# A nanobody against ribosome hibernation promoting factor

The target is ribosome hibernation promoting factor from Planctomycetota.

Target sequence: MSALENITIVARHLEITEAIKNYALQKAQKIKKFFEWILQIQVTLDIDGDNSHRAEMIVSVSRGPAMVAVASNPDMYRSIDLVVDKIEAQLKKHKGKIQTKIVRRKKPSTTETEGLESGAGA

Starting nanobody, numbered sequentially along the chain: QVQLQESGGGLVQPGGSLRLSCAASGDIRRFLFVGWYRQSPGKQRELVATIDSDGDTYHVYSVKGRFTISRENAKNAWYLQMNSLKPEDTGVYYCHALDNNYRESWGQGTQVTVSS

Predicted structure:
Amino acid sequence: MSALENITIVARHLEITEAIKNYALQKAQKIKKFFEWILQIQVTLDIDGDNSHRAEMIVSVSRGPAMVAVASNPDMYRSIDLVVDKIEAQLKKHKGKIQTKIVRRKKPSTTETEGLESGAGA
Amino acid sequence: QVQLQESGGGLVQPGGSLRLSCAASGDIRRFLFVGWYRQSPGKQRELVATIDSDGDTYHVYSVKGRFTISRENAKNAWYLQMNSLKPEDTGVYYCHALDNNYRESWGQGTQVTVSS
Repeated sequence: MSALENITIVARHLEITEAIKNYALQKAQKIKKFFEWILQIQVTLDIDGDNSHRAEMIVSVSRGPAMVAVASNPDMYRSIDLVVDKIEAQLKKHKGKIQTKIVRRKKPSTTETEGLESGAGA
Repeated sequence: QVQLQESGGGLVQPGGSLRLSCAASGDIRRFLFVGWYRQSPGKQRELVATIDSDGDTYHVYSVKGRFTISRENAKNAWYLQMNSLKPEDTGVYYCHALDNNYRESWGQGTQVTVSS
């Protein structure tokens, strides 16, 4: 229920089938289910030139900037799969940063003036 | 191009059950995504349920807890178990598949009528 309230599928410059719309929706739902700190997902489906379909995914999170990915392919289903792969990679990297901060909170650490020592983490 | 054939539709009283089957002419292990849609009189075709190649299922809110999608790769088939049927479930049910070359296939439809 609440996952659907925070996911938007937008089509621009083309009409998409219900099957394509539902494919995008369910891919976004799968992502949101795995990463509870996601607030919103917007998927924009568009044309990116002759025989090129563009999928864009914007993911808003509780901490940090929104994550954005774009993919294009002659087939819209494939563009959706590619953009999902790119977003998942960014989300996994962000999850690592959050988990690193949690571990450091458990150890007594200095205030934000010394938080710079952790900036070397990848 | 894979051909899909629905079966199992019919007339049933409210509260009854039906099991829909979709038989595919080819190996469904090539499908990324399979599902069921329905079209009620005067309405657009709408999603009912899907199951992907990982076995993850999705059911729309109006059927969740009453309908269950499943797939049987060995028989090149997937199913929709429909329990606690309501008059608003009446419509033509279509199976749908997306293969690993991103080609779509649709069945011809099977009528489900829920009426006293």

All structures and binding outcomes here are computed predictions, with no experiment behind them.

Mutant 1. The binder changes from E to W at position 104, in CDR3, where the glutamate rests against and hydrogen-bonds to target Y77. After this mutation, predicted affinity falls far below that of the starting design, which remains the incumbent. No reliable complex emerges. The bulky indole probably cannot reproduce the carboxylate's hydrogen bond.

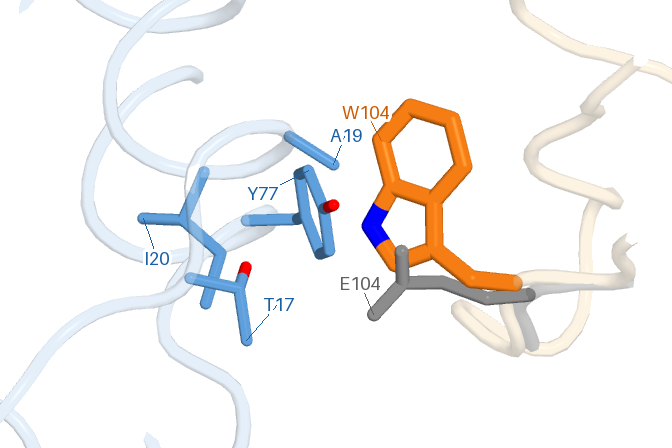
E to W at position 104, overlaid on the earlier pose near target A19 and Y77, with the old side chain gray, the new one orange and target residues blue. The close-ups each come from a single predicted structure, whose polar contacts are dashed; the text follows the consensus of the predictions, so the two can differ.

Mutant 2. The mutation is F to D at position 33, in CDR1, whose ring lies against target Y23 and Q26. The bottom line is much poorer predicted binding. The model finds no convincing arrangement, perhaps because a charge is costly to bury against Y23.

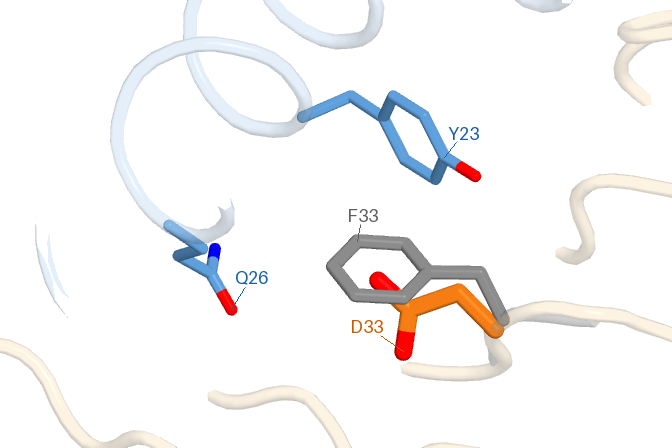
F to D at position 33, overlaid on the earlier pose beside target Y23 and Q26.

Mutant 3. Y to N at position 58, in CDR2, replaces a ring that leans on target Q26. This probably leaves the binder holding the target far less tightly. Its placement becomes uncertain, suggesting that a small amide supplies too little nonpolar surface.

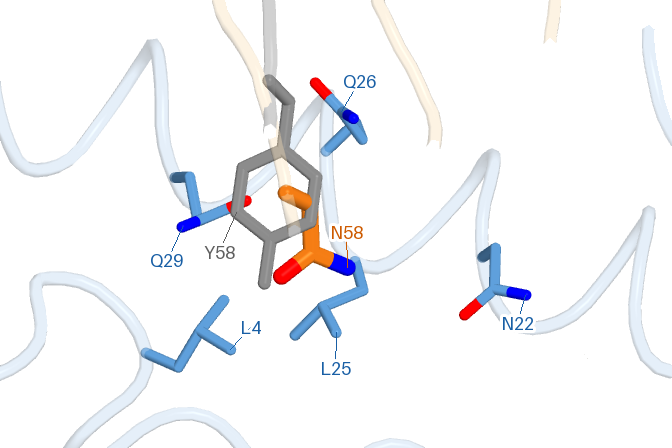
Y to N at position 58, with target L4, Q26 and Q29.

Mutant 4. Y to N at position 102 alters a CDR3 residue that touches target D75, Y77, R78 and D81 and hydrogen-bonds to D81. The mutation is predicted to impair binding severely. No dependable pose remains; asparagine likely lacks the reach and breadth to cover this patch.

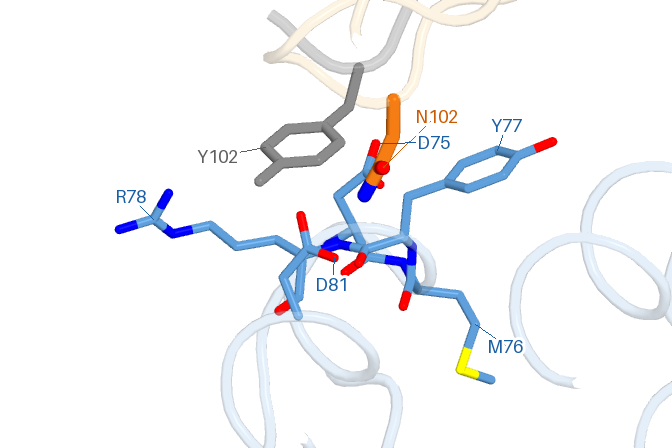
Y to N at position 102, overlaid on the earlier pose among target D75, Y77, R78 and D81.

Mutant 5. H to Y at position 96 enlarges a CDR3 residue that only grazes target A19. The modelled result is a large loss of affinity relative to the incumbent. The complex is no longer well defined, which so slight a contact does not explain, though crowding is possible.

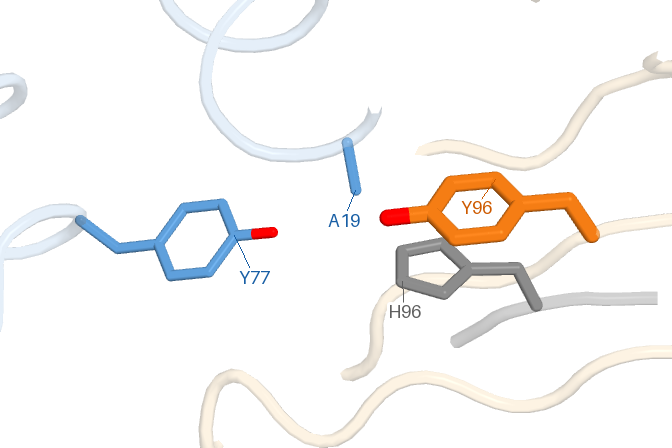
H to Y at position 96, near target A19 and Y77.

Mutant 6. Y to I at position 58 and Y to I at position 102 remove the rings that meet target Q26 and the patch around target D81, respectively. The net prediction is far poorer binding, without a trustworthy pose. Isoleucine cannot hydrogen-bond to D81, but either mutation could be responsible.

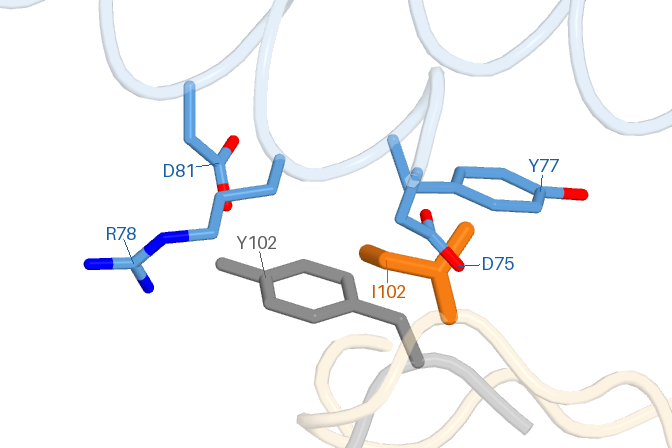
Y to I at position 102, overlaid on the earlier pose with target D75, Y77, R78 and D81.

Mutant 7. Y to E at position 58 puts an acid in place of the ring against target Q26. The binder is expected to grip much less tightly. It has no settled position, and the result, like that for asparagine, suggests that this site disfavors strongly polar side chains.

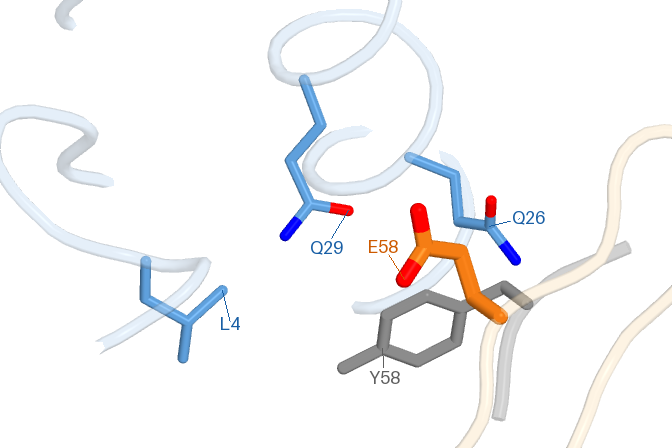
Y to E at position 58, beside target L4, Q26 and Q29.

Mutant 8. D to N at position 52 and D to L at position 56 neutralize two CDR2 acids, each salt-bridged to target K30. The pair sharply impairs predicted binding. No credible complex forms in the model, plausibly because the lysine loses much of its countercharge, although the two effects cannot be separated.

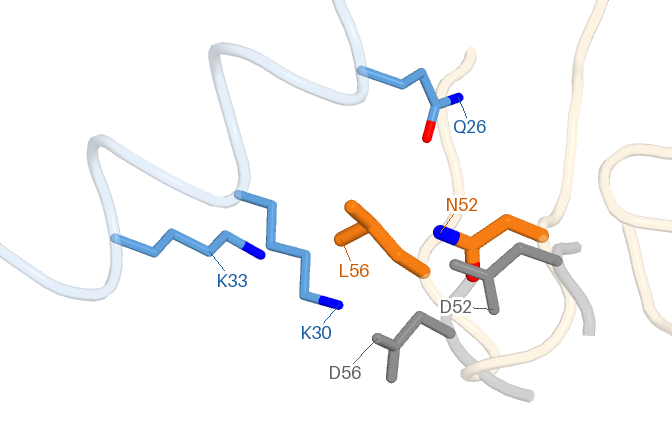
D to N at position 52 and D to L at position 56, with target Q26, K30 and K33.

Mutant 9. Y to V at position 58 comes with L to T at position 98, in CDR3. The tyrosine meets target Q26, while the leucine nestles against target Y23 and Y77. After both mutations, computed affinity drops steeply and the pose is unresolved. Shorter side chains may leave gaps at either site.

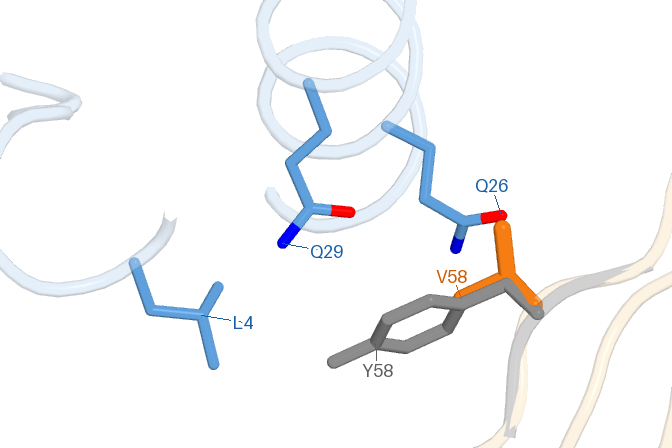
Y to V at position 58, overlaid on the earlier pose near target L4, Q26 and Q29.

Mutant 10. CDR1 receives L to K at position 32 and F to V at position 33. The leucine only brushes target D81, and the phenylalanine contacts target Y23 and Q26. The bottom line is improved predicted binding, and this mutant becomes the incumbent. Binder K32 forms a salt bridge with D81, while V33 keeps a nonpolar contact with Y23. The new ion pair or a better fit of the smaller valine could account for the gain; neither mutation is tested alone.

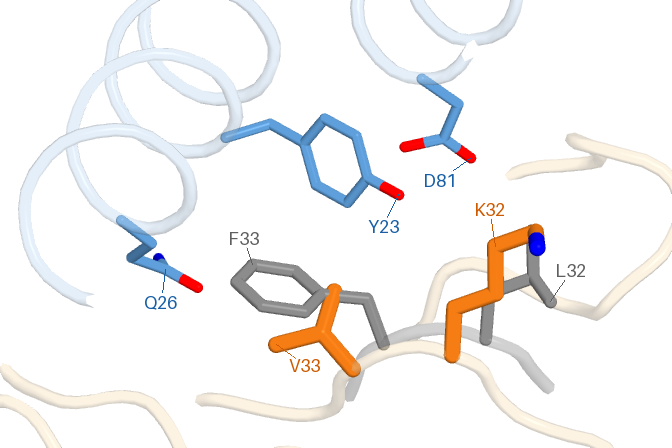
L to K at position 32 and F to V at position 33, with target Y23, Q26 and D81.

Mutant 11. The mutations are Y to F at position 58 and L to F at position 98. In the new incumbent the tyrosine rests on target Q29, and the leucine still touches target Y23 and Y77. Binding probably becomes far weaker. No firm pose is found. A ring may be too large at position 98, though the change at 58 may also contribute.

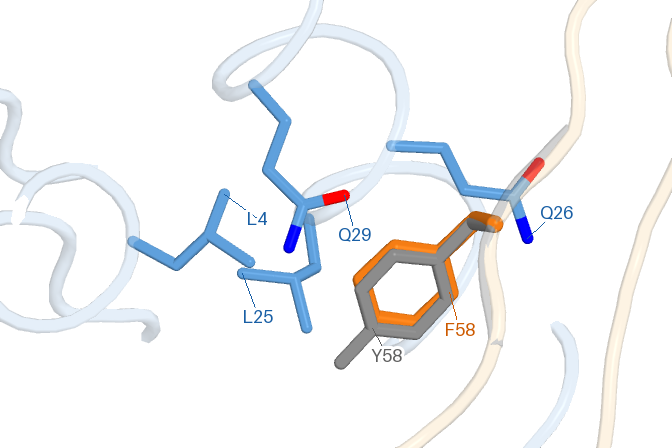
Y to F at position 58, overlaid on the earlier pose with target L4, L25, Q26 and Q29.

Mutant 12. L to V at position 98 and E to I at position 104 alter two residues that touch target Y77, the leucine also reaching target Y23. Together they are predicted to weaken binding greatly. The docking is unreliable, perhaps through looser packing at 98, loss of the glutamate's hydrogen bond to Y77, or both.

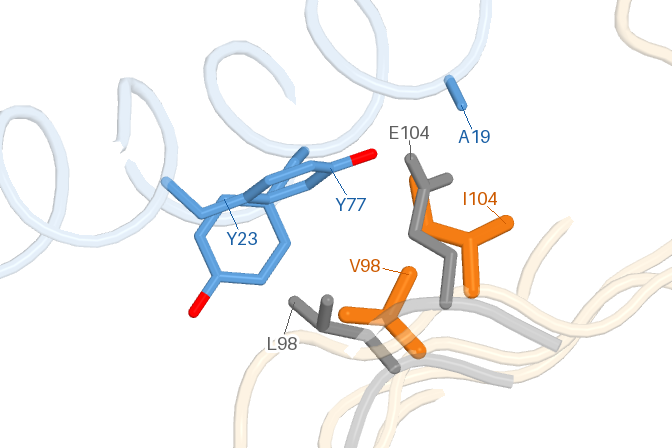
L to V at position 98 and E to I at position 104, with target A19, Y23 and Y77.

Mutant 13. Y to L at position 58 exchanges the ring lying on target Q29 for an aliphatic side chain. After this mutation, the binder shows a predicted gain in affinity and becomes the incumbent, carrying K32 and V33 forward. Binder L58 fits against target L4 and Q26. Hydrogen bonds also appear from binder Y37 to target N22, and backbone hydrogen bonds link binder D56 to target Q26 and binder T57 to target Q29. Leucine seemingly preserves the nonpolar surface that asparagine and glutamate lack while letting CDR2 settle closer than tyrosine does.

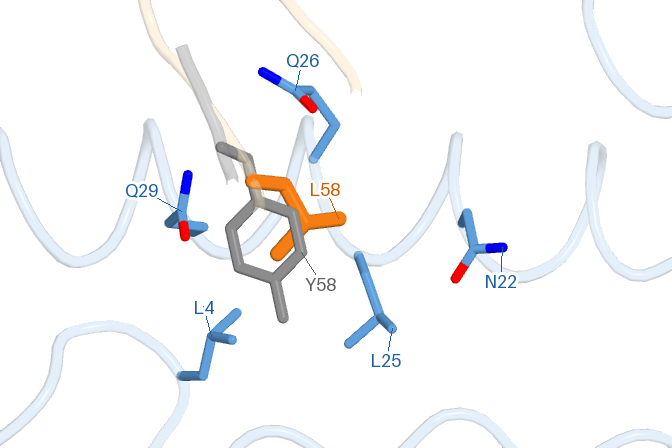
Y to L at position 58, among target L4, N22, L25, Q26 and Q29.

Mutant 14. D to K at position 52 reverses a charge paired with target K30, and E to D at position 104 shortens the acid bonded to target Y77. The overall prediction is much poorer binding, with no secure pose. Repulsion between the lysines is the likelier cause, but it is not isolated.

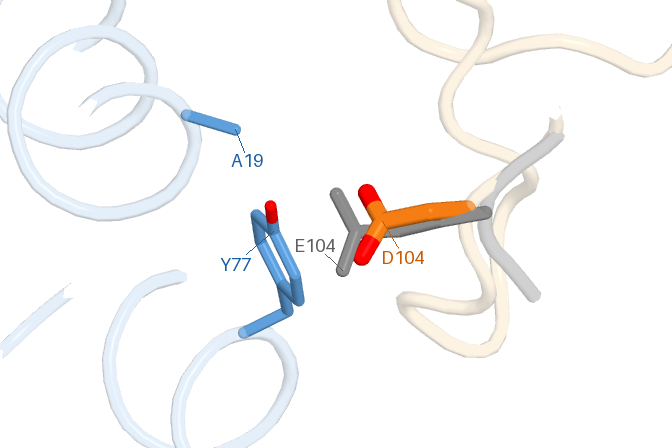
E to D at position 104, overlaid on the earlier pose near target A19 and Y77.

Mutant 15. D to K at position 54 changes a CDR2 residue that touches and salt-bridges target K30. This probably leaves the binder far less tightly bound. The new lysine sits close to K30, and their repulsion appears to unsettle the wider interface. Binder Y102 gains contact with target D75, but binder K32 loses its packing on target Y23, Y37 leaves target E18, and T50 loses its hydrogen bond to target Q26.

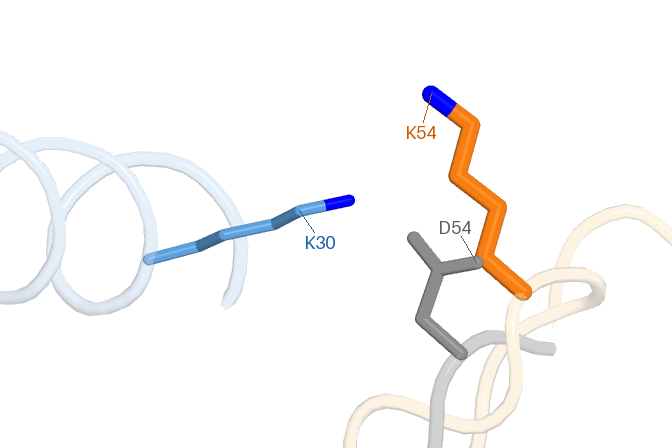
D to K at position 54, beside target K30.

Mutant 16. K to L at position 32 accompanies E to D at position 104. The lysine lies on target Y23 and pairs with target D81; the glutamate bonds to target Y77. The pair leaves predicted binding about level, so the incumbent stays. Binder L32 keeps the Y23 contact without the salt bridge, and D104 retains both packing and hydrogen bonding with Y77. The pose shifts, bringing binder L58 onto target L25 and binder Y37 off target A19. The D81 salt bridge thus seems dispensable in this setting, and the tolerance of D104 points toward K52 as the problem in mutant 14.

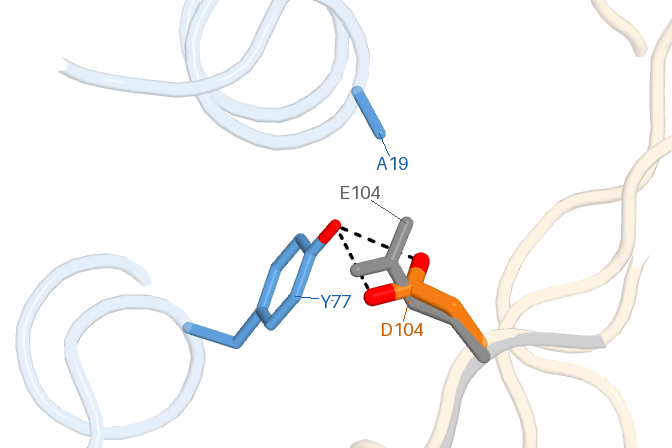
E to D at position 104, with the old binder overlaid on the new pose near target A19 and Y77.

The best design overall is mutant 13, combining L to K at position 32, F to V at position 33 and Y to L at position 58. Its predicted binding far exceeds that of the start, though the modelled interface carries only moderate confidence.

Final sequence: QVQLQESGGGLVQPGGSLRLSCAASGDIRRFKVVGWYRQSPGKQRELVATIDSDGDTLHVYSVKGRFTISRENAKNAWYLQMNSLKPEDTGVYYCHALDNNYRESWGQGTQVTVSS

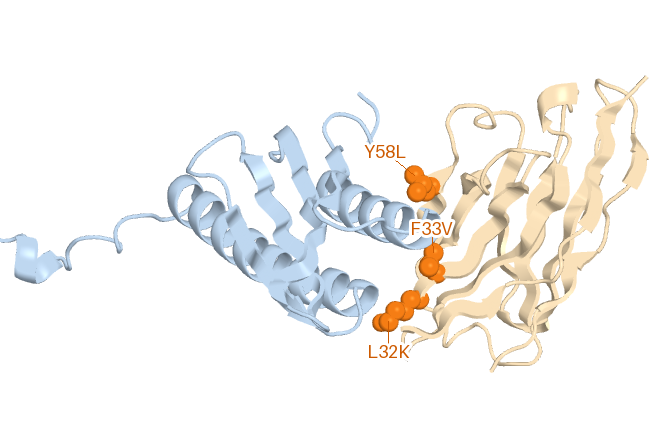
The final complex, with the target pale blue, the binder pale orange and side chains that differ from the start as orange spheres.

The predictions favor a binder that surrounds target K30 with acids at positions 52, 54 and 56 and offers compact nonpolar side chains to the neighboring surface: valine at 33 against target Y23, leucine at 58 against target L4 and Q26, and leucine at 98 against target Y23 and Y77. Position 98 changes only in double mutants, so its preference is less certain. Tyrosine suits position 102, covering target Y77, R78 and D81, and an acid at 104 supplies a hydrogen bond to target Y77. Position 32 appears to accept lysine or leucine. Binder Y37, L47 and T50 add contacts around target N22 and Q26 but are untested. The models disfavor positive charge near target K30, aspartate at 33, asparagine or glutamate at 58, loss of the ring at 102, and a bulkier aromatic at 96 or 104.